Scientist: The target is a ribonuclease P protein component from Candidatus Yanofskybacteria: MALSKQYRLKKDREFKSVFKNGKAFEANFLFIRIKPNGLKVSRFGIAAPSKIFKKAAARNAVKRTVTEALMADMDRIMPGYDVVVGFRKPPVEGSLIKNELLGILKKTKLI

The starting binder is a nanobody, numbered sequentially along its chain: DVQLVESGGGLVQPGGSLRLSCAASESIFRLYPMAWYRQGPGEQRELVAVINPAGLTIYADSVKGRFTISRDNAKNMVYLLMSNLRPEDTAVYYCNRIFREPWGQGTQVTVSS

Co-folded model of the target and the binder:
């Protein structure tokens, strides 16, 4: 399942802007970077580097898990932000991704 | 069972003030960002202001500095204090969650001399 187009942060300049002008928050294996975007829907980019996830299938699986978690709670997430969700290291188990994502969203008050 | 009741609209002169109220169910209020939208004649509904349960707020550029969204957790109420009103603020104002139907009846705000 992919994020619908309106919720995707797709262009390289948009990613650069989030890293340059946004705030960073870290958890165990995830991080997020957050930048206000006005009164638009929140848009998400997912960073699952090949350095961390060497197999394409593994990268796609963790991206899908993040996408599903975001879509399941999109109506609870504060609009108006560009957000990059990234991996600092591989999760011990893919089932942990949703809870850590929700935790970091709560810590940052986006939920 | 979503229940959203808007009130507080009326006719006001330019430069005037109004406070809109939105009563919401406890489950919606505690979990979701609440927003005020407005829709002028023949226009699409537009987002005006948002407040979430943590108290974070955002505003459309057209209303920044003039409108204030707030919440009362004891009453499950969301408010929109509108100051320095202009004719272009004339619209039906709706309260809702983000990206959700149904809509309430709304409350009419008319700004005219």
């Amino acid at each position: 399942m992919a994020l619908s187009k309106q919720y995707r942060l797709k262009k390289d300049r948009e990613f650069k802007s989030v890293f340059k002008n946004g705030k960073a928050f870290e958890a165990n294996f995830l991080f997020i970077r957050i930048k206000p975007n006005g009164l638009k829907v929140s848009r998400f980019g997912i960073a699952a580097p090949s350095k961390i996830f060497k197999k394409a299938a593994a990268r796609n699986a963790v991206k899908r898990t993040v996408t599903e978690a975001l879509m399941a709670d999109m109506d609870r997430i504060m609009p108006g932000y560009d957000v990059v969700v990234g991996f600092r290291k591989p999760p011990v188990e893919g089932s942990l991704i949703k809870n850590e994502l929700l935790g970091i969203l709560k810590k940052t008050k986006l939920i | 069972d979503v229940q959203l009741v808007e009130s507080g609209g009326g006719l006001v002169q330019p430069g005037g003030s109004l406070r809109l109220s939105c009563a919401a169910s406890e489950s919606i209020f505690r979990l979701y960002p609440m927003a005020w939208y407005r829709q002028g004649p023949g226009e699409q509904r537009e987002l005006v202001a948002v407040i979430n349960p943590a108290g974070l707020t955002i505003y459309a550029d057209s209303v920044k500095g003039r409108f204030t969204i707030s919440r009362d957790n004891a009453k499950n109420m969301v408010y929109l204090l509108m100051s320095n009103l202009r004719p272009e603020d004339t619209a039906v104002y709706y309260c809702n969650r983000i990206f959700r139907e149904p809509w309430g009846q709304g409350t009419q705000v008319t700004v005219s001399s």

Where do they meet?

Colleague: Mostly on a target loop containing M78 and P79, which the binder's CDR2 covers with V50, N52, L56 and I58. The binder's N52 also hydrogen-bonds to the backbone of target K109. Nearby, Y32 and P33 of CDR1 lie against a target helix carrying D75 and R76. All structures and outcomes here are computed, and no effect on binding has been measured.

Scientist: What does P33I+N52I do in the opening round?

Colleague: It comes out far behind in the prediction. Binder P33 normally rests against target R76, while N52 touches target M78 and bonds to the K109 backbone. Isoleucine offers neither proline's rigidity nor asparagine's polar amide, and the variant has no reliable placement. Either edit could be responsible.

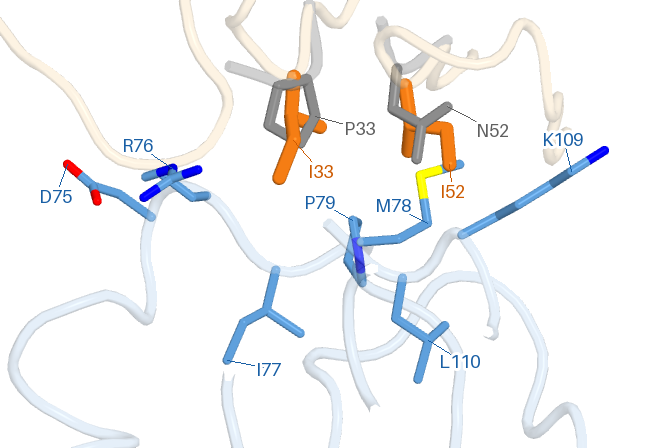
P33I+N52I laid onto the earlier pose, with old side chains gray, new ones orange, and target residues including R76, M78 and K109 blue. The close-ups each come from a single predicted structure, whose polar contacts are dashed; some don't hold up in repeat predictions, and the text doesn't count them.

Scientist: And P33F+N52E, at the same positions?

Colleague: That is expected to reduce affinity sharply, and the binding mode becomes uncertain. Phenylalanine may be too bulky beside target R76. Glutamate is polar, but it is longer than asparagine and cannot donate a hydrogen bond, so it may suit the target's K109 backbone poorly.

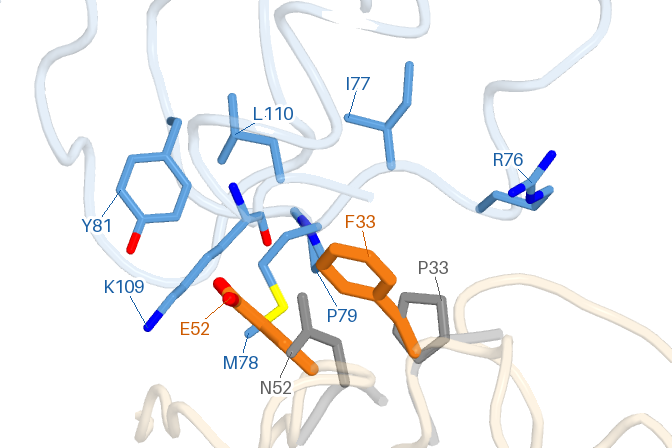
P33F+N52E laid onto the earlier pose, near target R76, M78 and K109.

Scientist: What about L31T+Y32R in CDR1?

Colleague: The pair is superior by the score and becomes the running best. Binder R32 keeps the tyrosine's contacts with target D75 and R76 and adds a salt bridge to D75, though it sits near R76's like charge. T31 only grazes R76, as leucine did. The bridge may help, but so might a smaller, polar residue at the interface's edge.

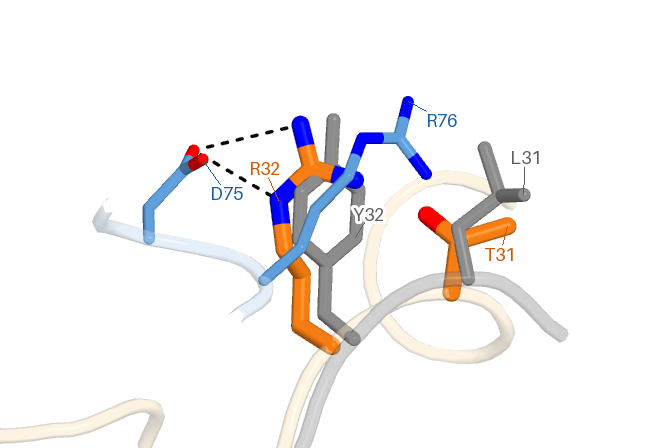
L31T+Y32R beside target D75 and R76.

Scientist: How does I58L+F99N fare, in CDR2 and CDR3?

Colleague: It is predicted to be helpful and is carried forward. Binder L58 only brushes target L39, M78, P79 and G80, where isoleucine sat firmly against all but G80. Position 99 has no stable contact in the running best or the variant. Elsewhere, the binder's framework L47 gains target K40 and L56 gains K109, while P33 and I98 loosen from P79. The binder may settle slightly differently, but these contacts don't clearly explain the gain.

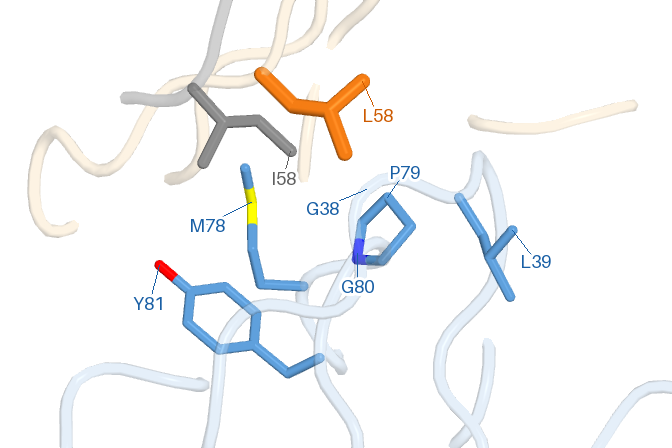
I58L beside target L39, M78, P79 and G80.

Scientist: What happens with V50Y+L58F?

Colleague: It is far inferior by the score. Binder V50 fits against target M78 and P79, with L58 at their fringe. With aromatic rings at both positions, no dependable complex emerges. I infer crowding over that loop, although I can't say which ring causes it.

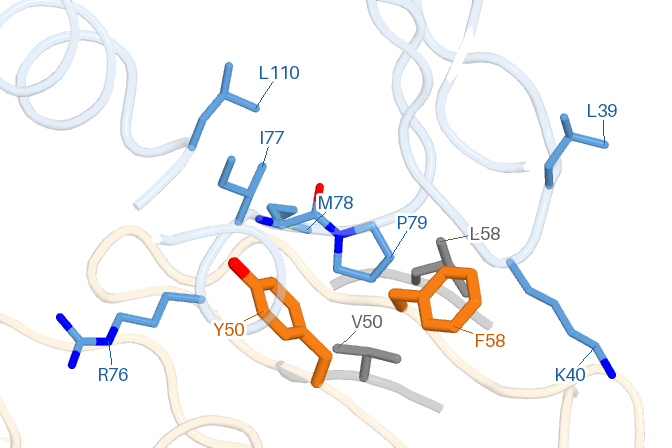
V50Y+L58F near target L39, M78 and P79.

Scientist: And P33K+I98E?

Colleague: That is predicted to be very harmful, leaving the binder without a settled position. Lysine replaces the proline beside target R76, where positive charges could repel. In CDR3, glutamate replaces an isoleucine that skims target P79, a nonpolar ring with nothing to offer a charge.

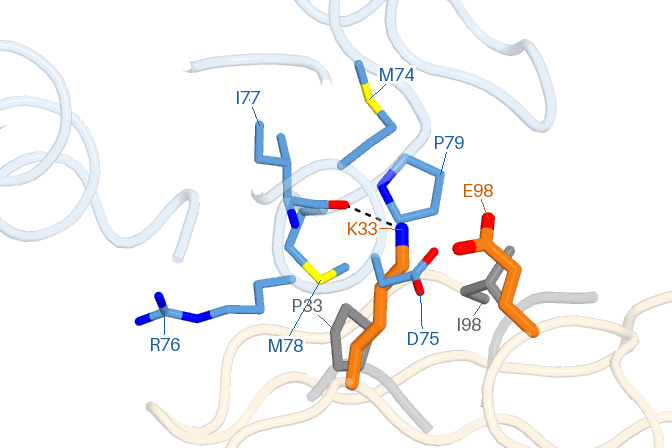
P33K+I98E near target D75, R76 and P79.

Scientist: Where does R32P+L56I land?

Colleague: Far behind the running best in the prediction, although it still has a defined pose. Binder P32 loses target D75, salt bridge included, and scarcely reaches R76. I56 keeps target M78 and K109 but loses Y81. Proline is short, and isoleucine branches closer to the backbone than leucine, so both may lack the necessary reach.

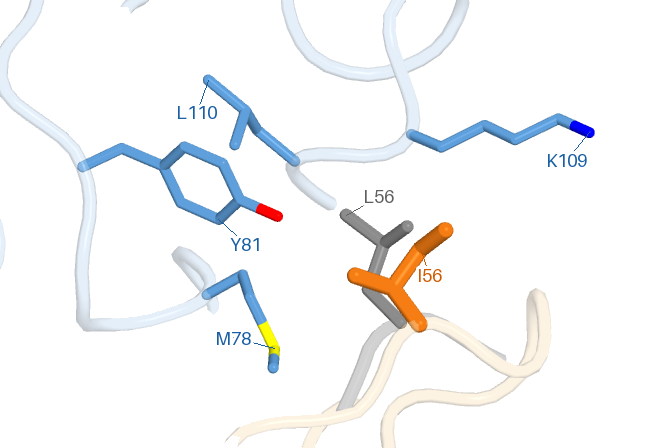
L56I beside target M78, Y81 and K109.

Scientist: What comes of R32Y+R100A?

Colleague: It is predicted to be harmless but no real gain, so the running best stays. Binder Y32 lies against target D75 and R76 and hydrogen-bonds to R76. The salt bridges from R32 and CDR3's R100 to D75 disappear, and A100 makes no lasting contact. However, binder R97 now pairs with D75, which may compensate.

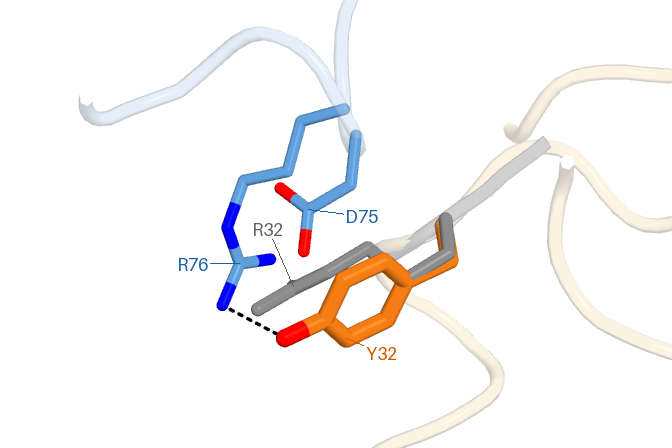
R32Y beside target D75 and R76.

Scientist: How about P33V+L58I?

Colleague: Affinity is expected to fall steeply, and the model cannot place the binder with confidence. L58I restores the starting residue near target M78 and P79, which previously allowed a defined pose. Suspicion therefore falls on P33V beside target R76: valine is close to proline in size but doesn't lock the backbone.

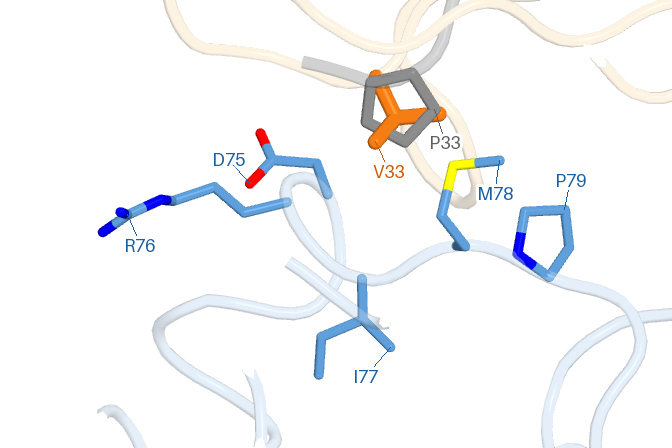
P33V near target D75, R76 and P79.

Scientist: And R32L+P33A, both in CDR1?

Colleague: By the score it is greatly inferior, with no trustworthy arrangement of the chains. Leucine cannot reproduce arginine's salt bridge to target D75. Alanine gives target R76 less surface than proline and probably loosens the binder's loop. Being small, it makes crowding an unlikely explanation here.

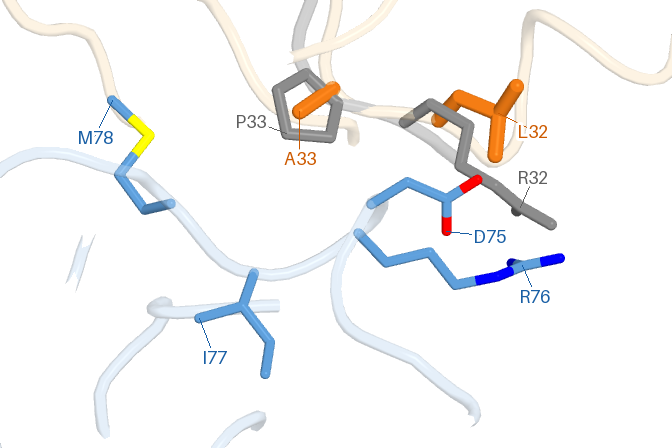
R32L+P33A beside target D75 and R76.

Scientist: What does the prediction say of L56F+I98M?

Colleague: The pair comes out well behind, and its placement is unresolved. Binder L56 nestles among target M78, Y81 and K109, where a rigid ring may fit badly. Methionine changes only a light contact with target P79, so I suspect L56F more, though both edits preserve hydrophobic character.

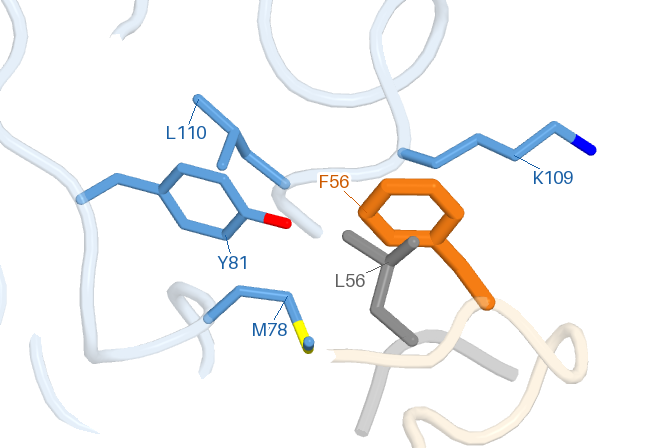
L56F among target M78, Y81 and K109.

Scientist: Suppose the pairing is R32D+L56F?

Colleague: A large reduction in affinity is expected, again without a credible pose. Aspartate turns the binder's salt bridge to target D75 into a likely repulsion. Phenylalanine again replaces the leucine beside target M78 and Y81, which adds to the doubt about it without isolating its effect.

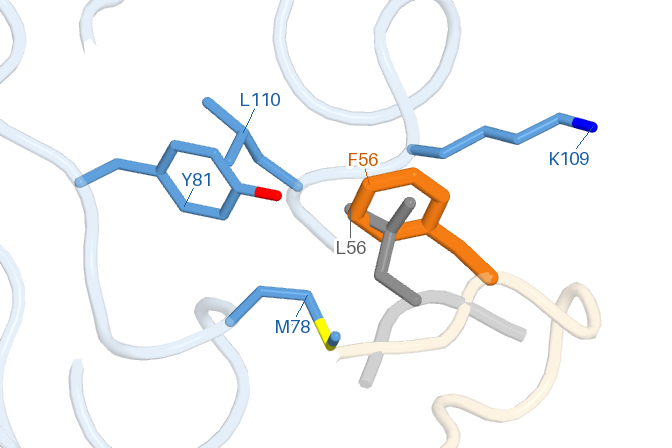
L56F with target M78, Y81, K109 and L110.

Scientist: What about N52F+L58A in CDR2?

Colleague: It is predicted to be strongly harmful, and no clear binding mode survives. Phenylalanine cannot make asparagine's hydrogen bond to the target's K109 backbone, while alanine shortens a side chain that only skirts target L39 and P79. Losing that bond's geometry could explain the isoleucine, glutamate and phenylalanine results at binder position 52 alike.

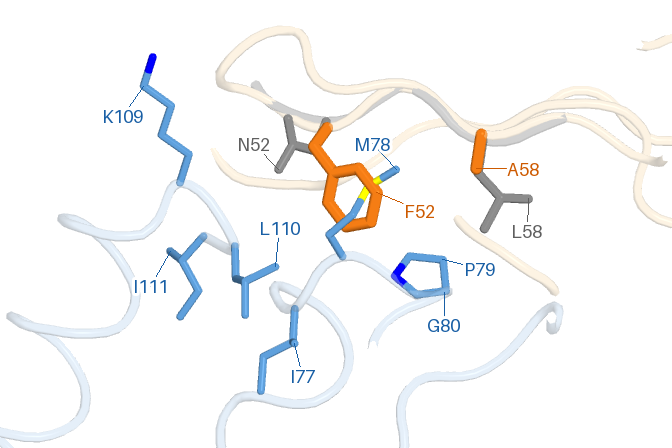
N52F+L58A laid onto the earlier pose, near target M78, P79 and K109.

Scientist: And R32E+L56S?

Colleague: It trails by a wide margin in the prediction, with the complex poorly defined. Glutamate brings a negative charge toward target D75, where arginine made a bridge. Serine removes most of the nonpolar surface that leucine presents to target M78, Y81 and K109. Both are plausible liabilities.

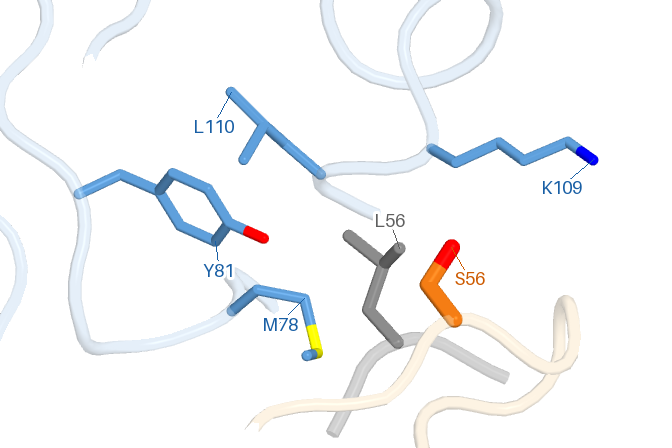
L56S beside target M78, Y81 and K109.

Scientist: How does R32Y+M34L do in CDR1?

Colleague: It is expected to enhance affinity and becomes the running best. Binder Y32 keeps contact with target D75 and R76, giving up the salt bridge but also the like-charge encounter. Binder R97 pairs with D75, R100 retains its bridge, and T31 settles against R76. Position 34 has no steady target contact as methionine or leucine, so any effect is probably indirect, perhaps through the loop's shape. Keeping R100 and adding L34 both distinguish this from R32Y+R100A, so neither gets sole credit.

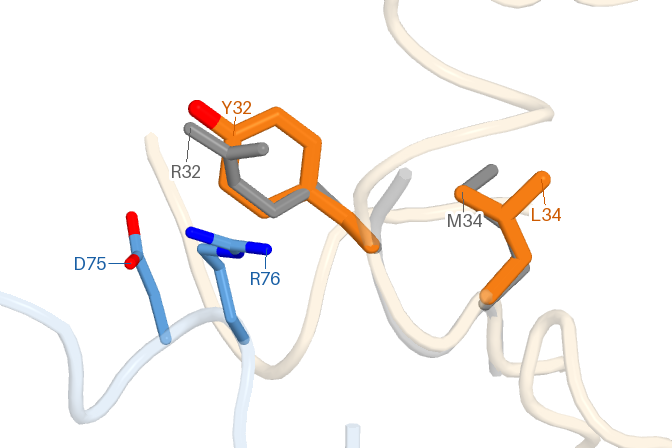
R32Y+M34L with target D75 and R76.

Scientist: What is the result for T31Y+P33D?

Colleague: It is markedly inferior by the score, and the binder's position becomes uncertain. Both original residues rest against target R76. Tyrosine adds considerable bulk, while aspartate, though it might attract R76, comes near target D75 and removes proline's constraint on the loop.

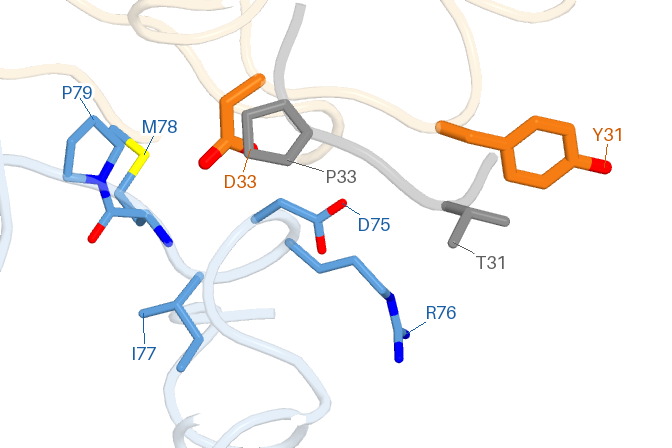
T31Y+P33D near target D75, R76 and P79.

Scientist: Which design is best overall?

Colleague: The one from the R32Y+M34L round, far ahead of the start in the prediction and with a confidently modeled interface. It carries L31T+M34L+I58L+F99N, with position 32 back to tyrosine.

Its sequence is: DVQLVESGGGLVQPGGSLRLSCAASESIFRTYPLAWYRQGPGEQRELVAVINPAGLTLYADSVKGRFTISRDNAKNMVYLLMSNLRPEDTAVYYCNRINREPWGQGTQVTVSS

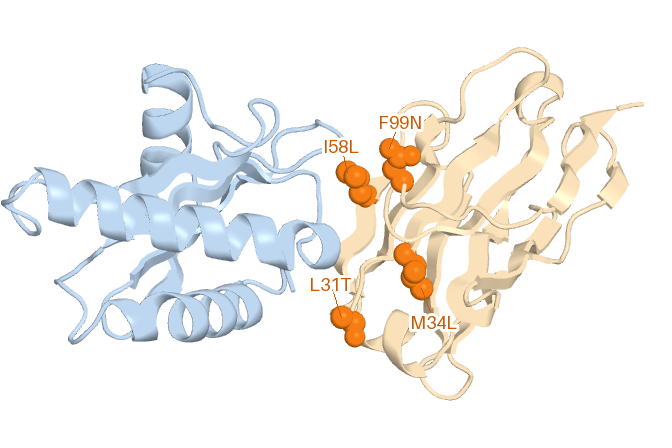
The whole final complex, with the target pale blue, the binder pale orange, and side chains that differ from the start as orange spheres.

Scientist: So what does this target want from a binder?

Colleague: The predictions favor modest nonpolar side chains around the target's M78: binder V50 against M78 and P79, L56 reaching Y81 and K109, and A54 beside K109. They favor asparagine at binder position 52 for its bond to the K109 backbone. Against the target's R76, they favor the binder's T31, Y32 and rigid P33, with CDR3's R97 and R100 supplying positive charge to target D75. Arginine is also workable at position 32.

They disfavor replacing the binder's P33, N52 or L56, putting acidic residues, leucine or proline at 32, and adding aromatic bulk to CDR2. Every round changes two positions together, so each individual preference remains an inference.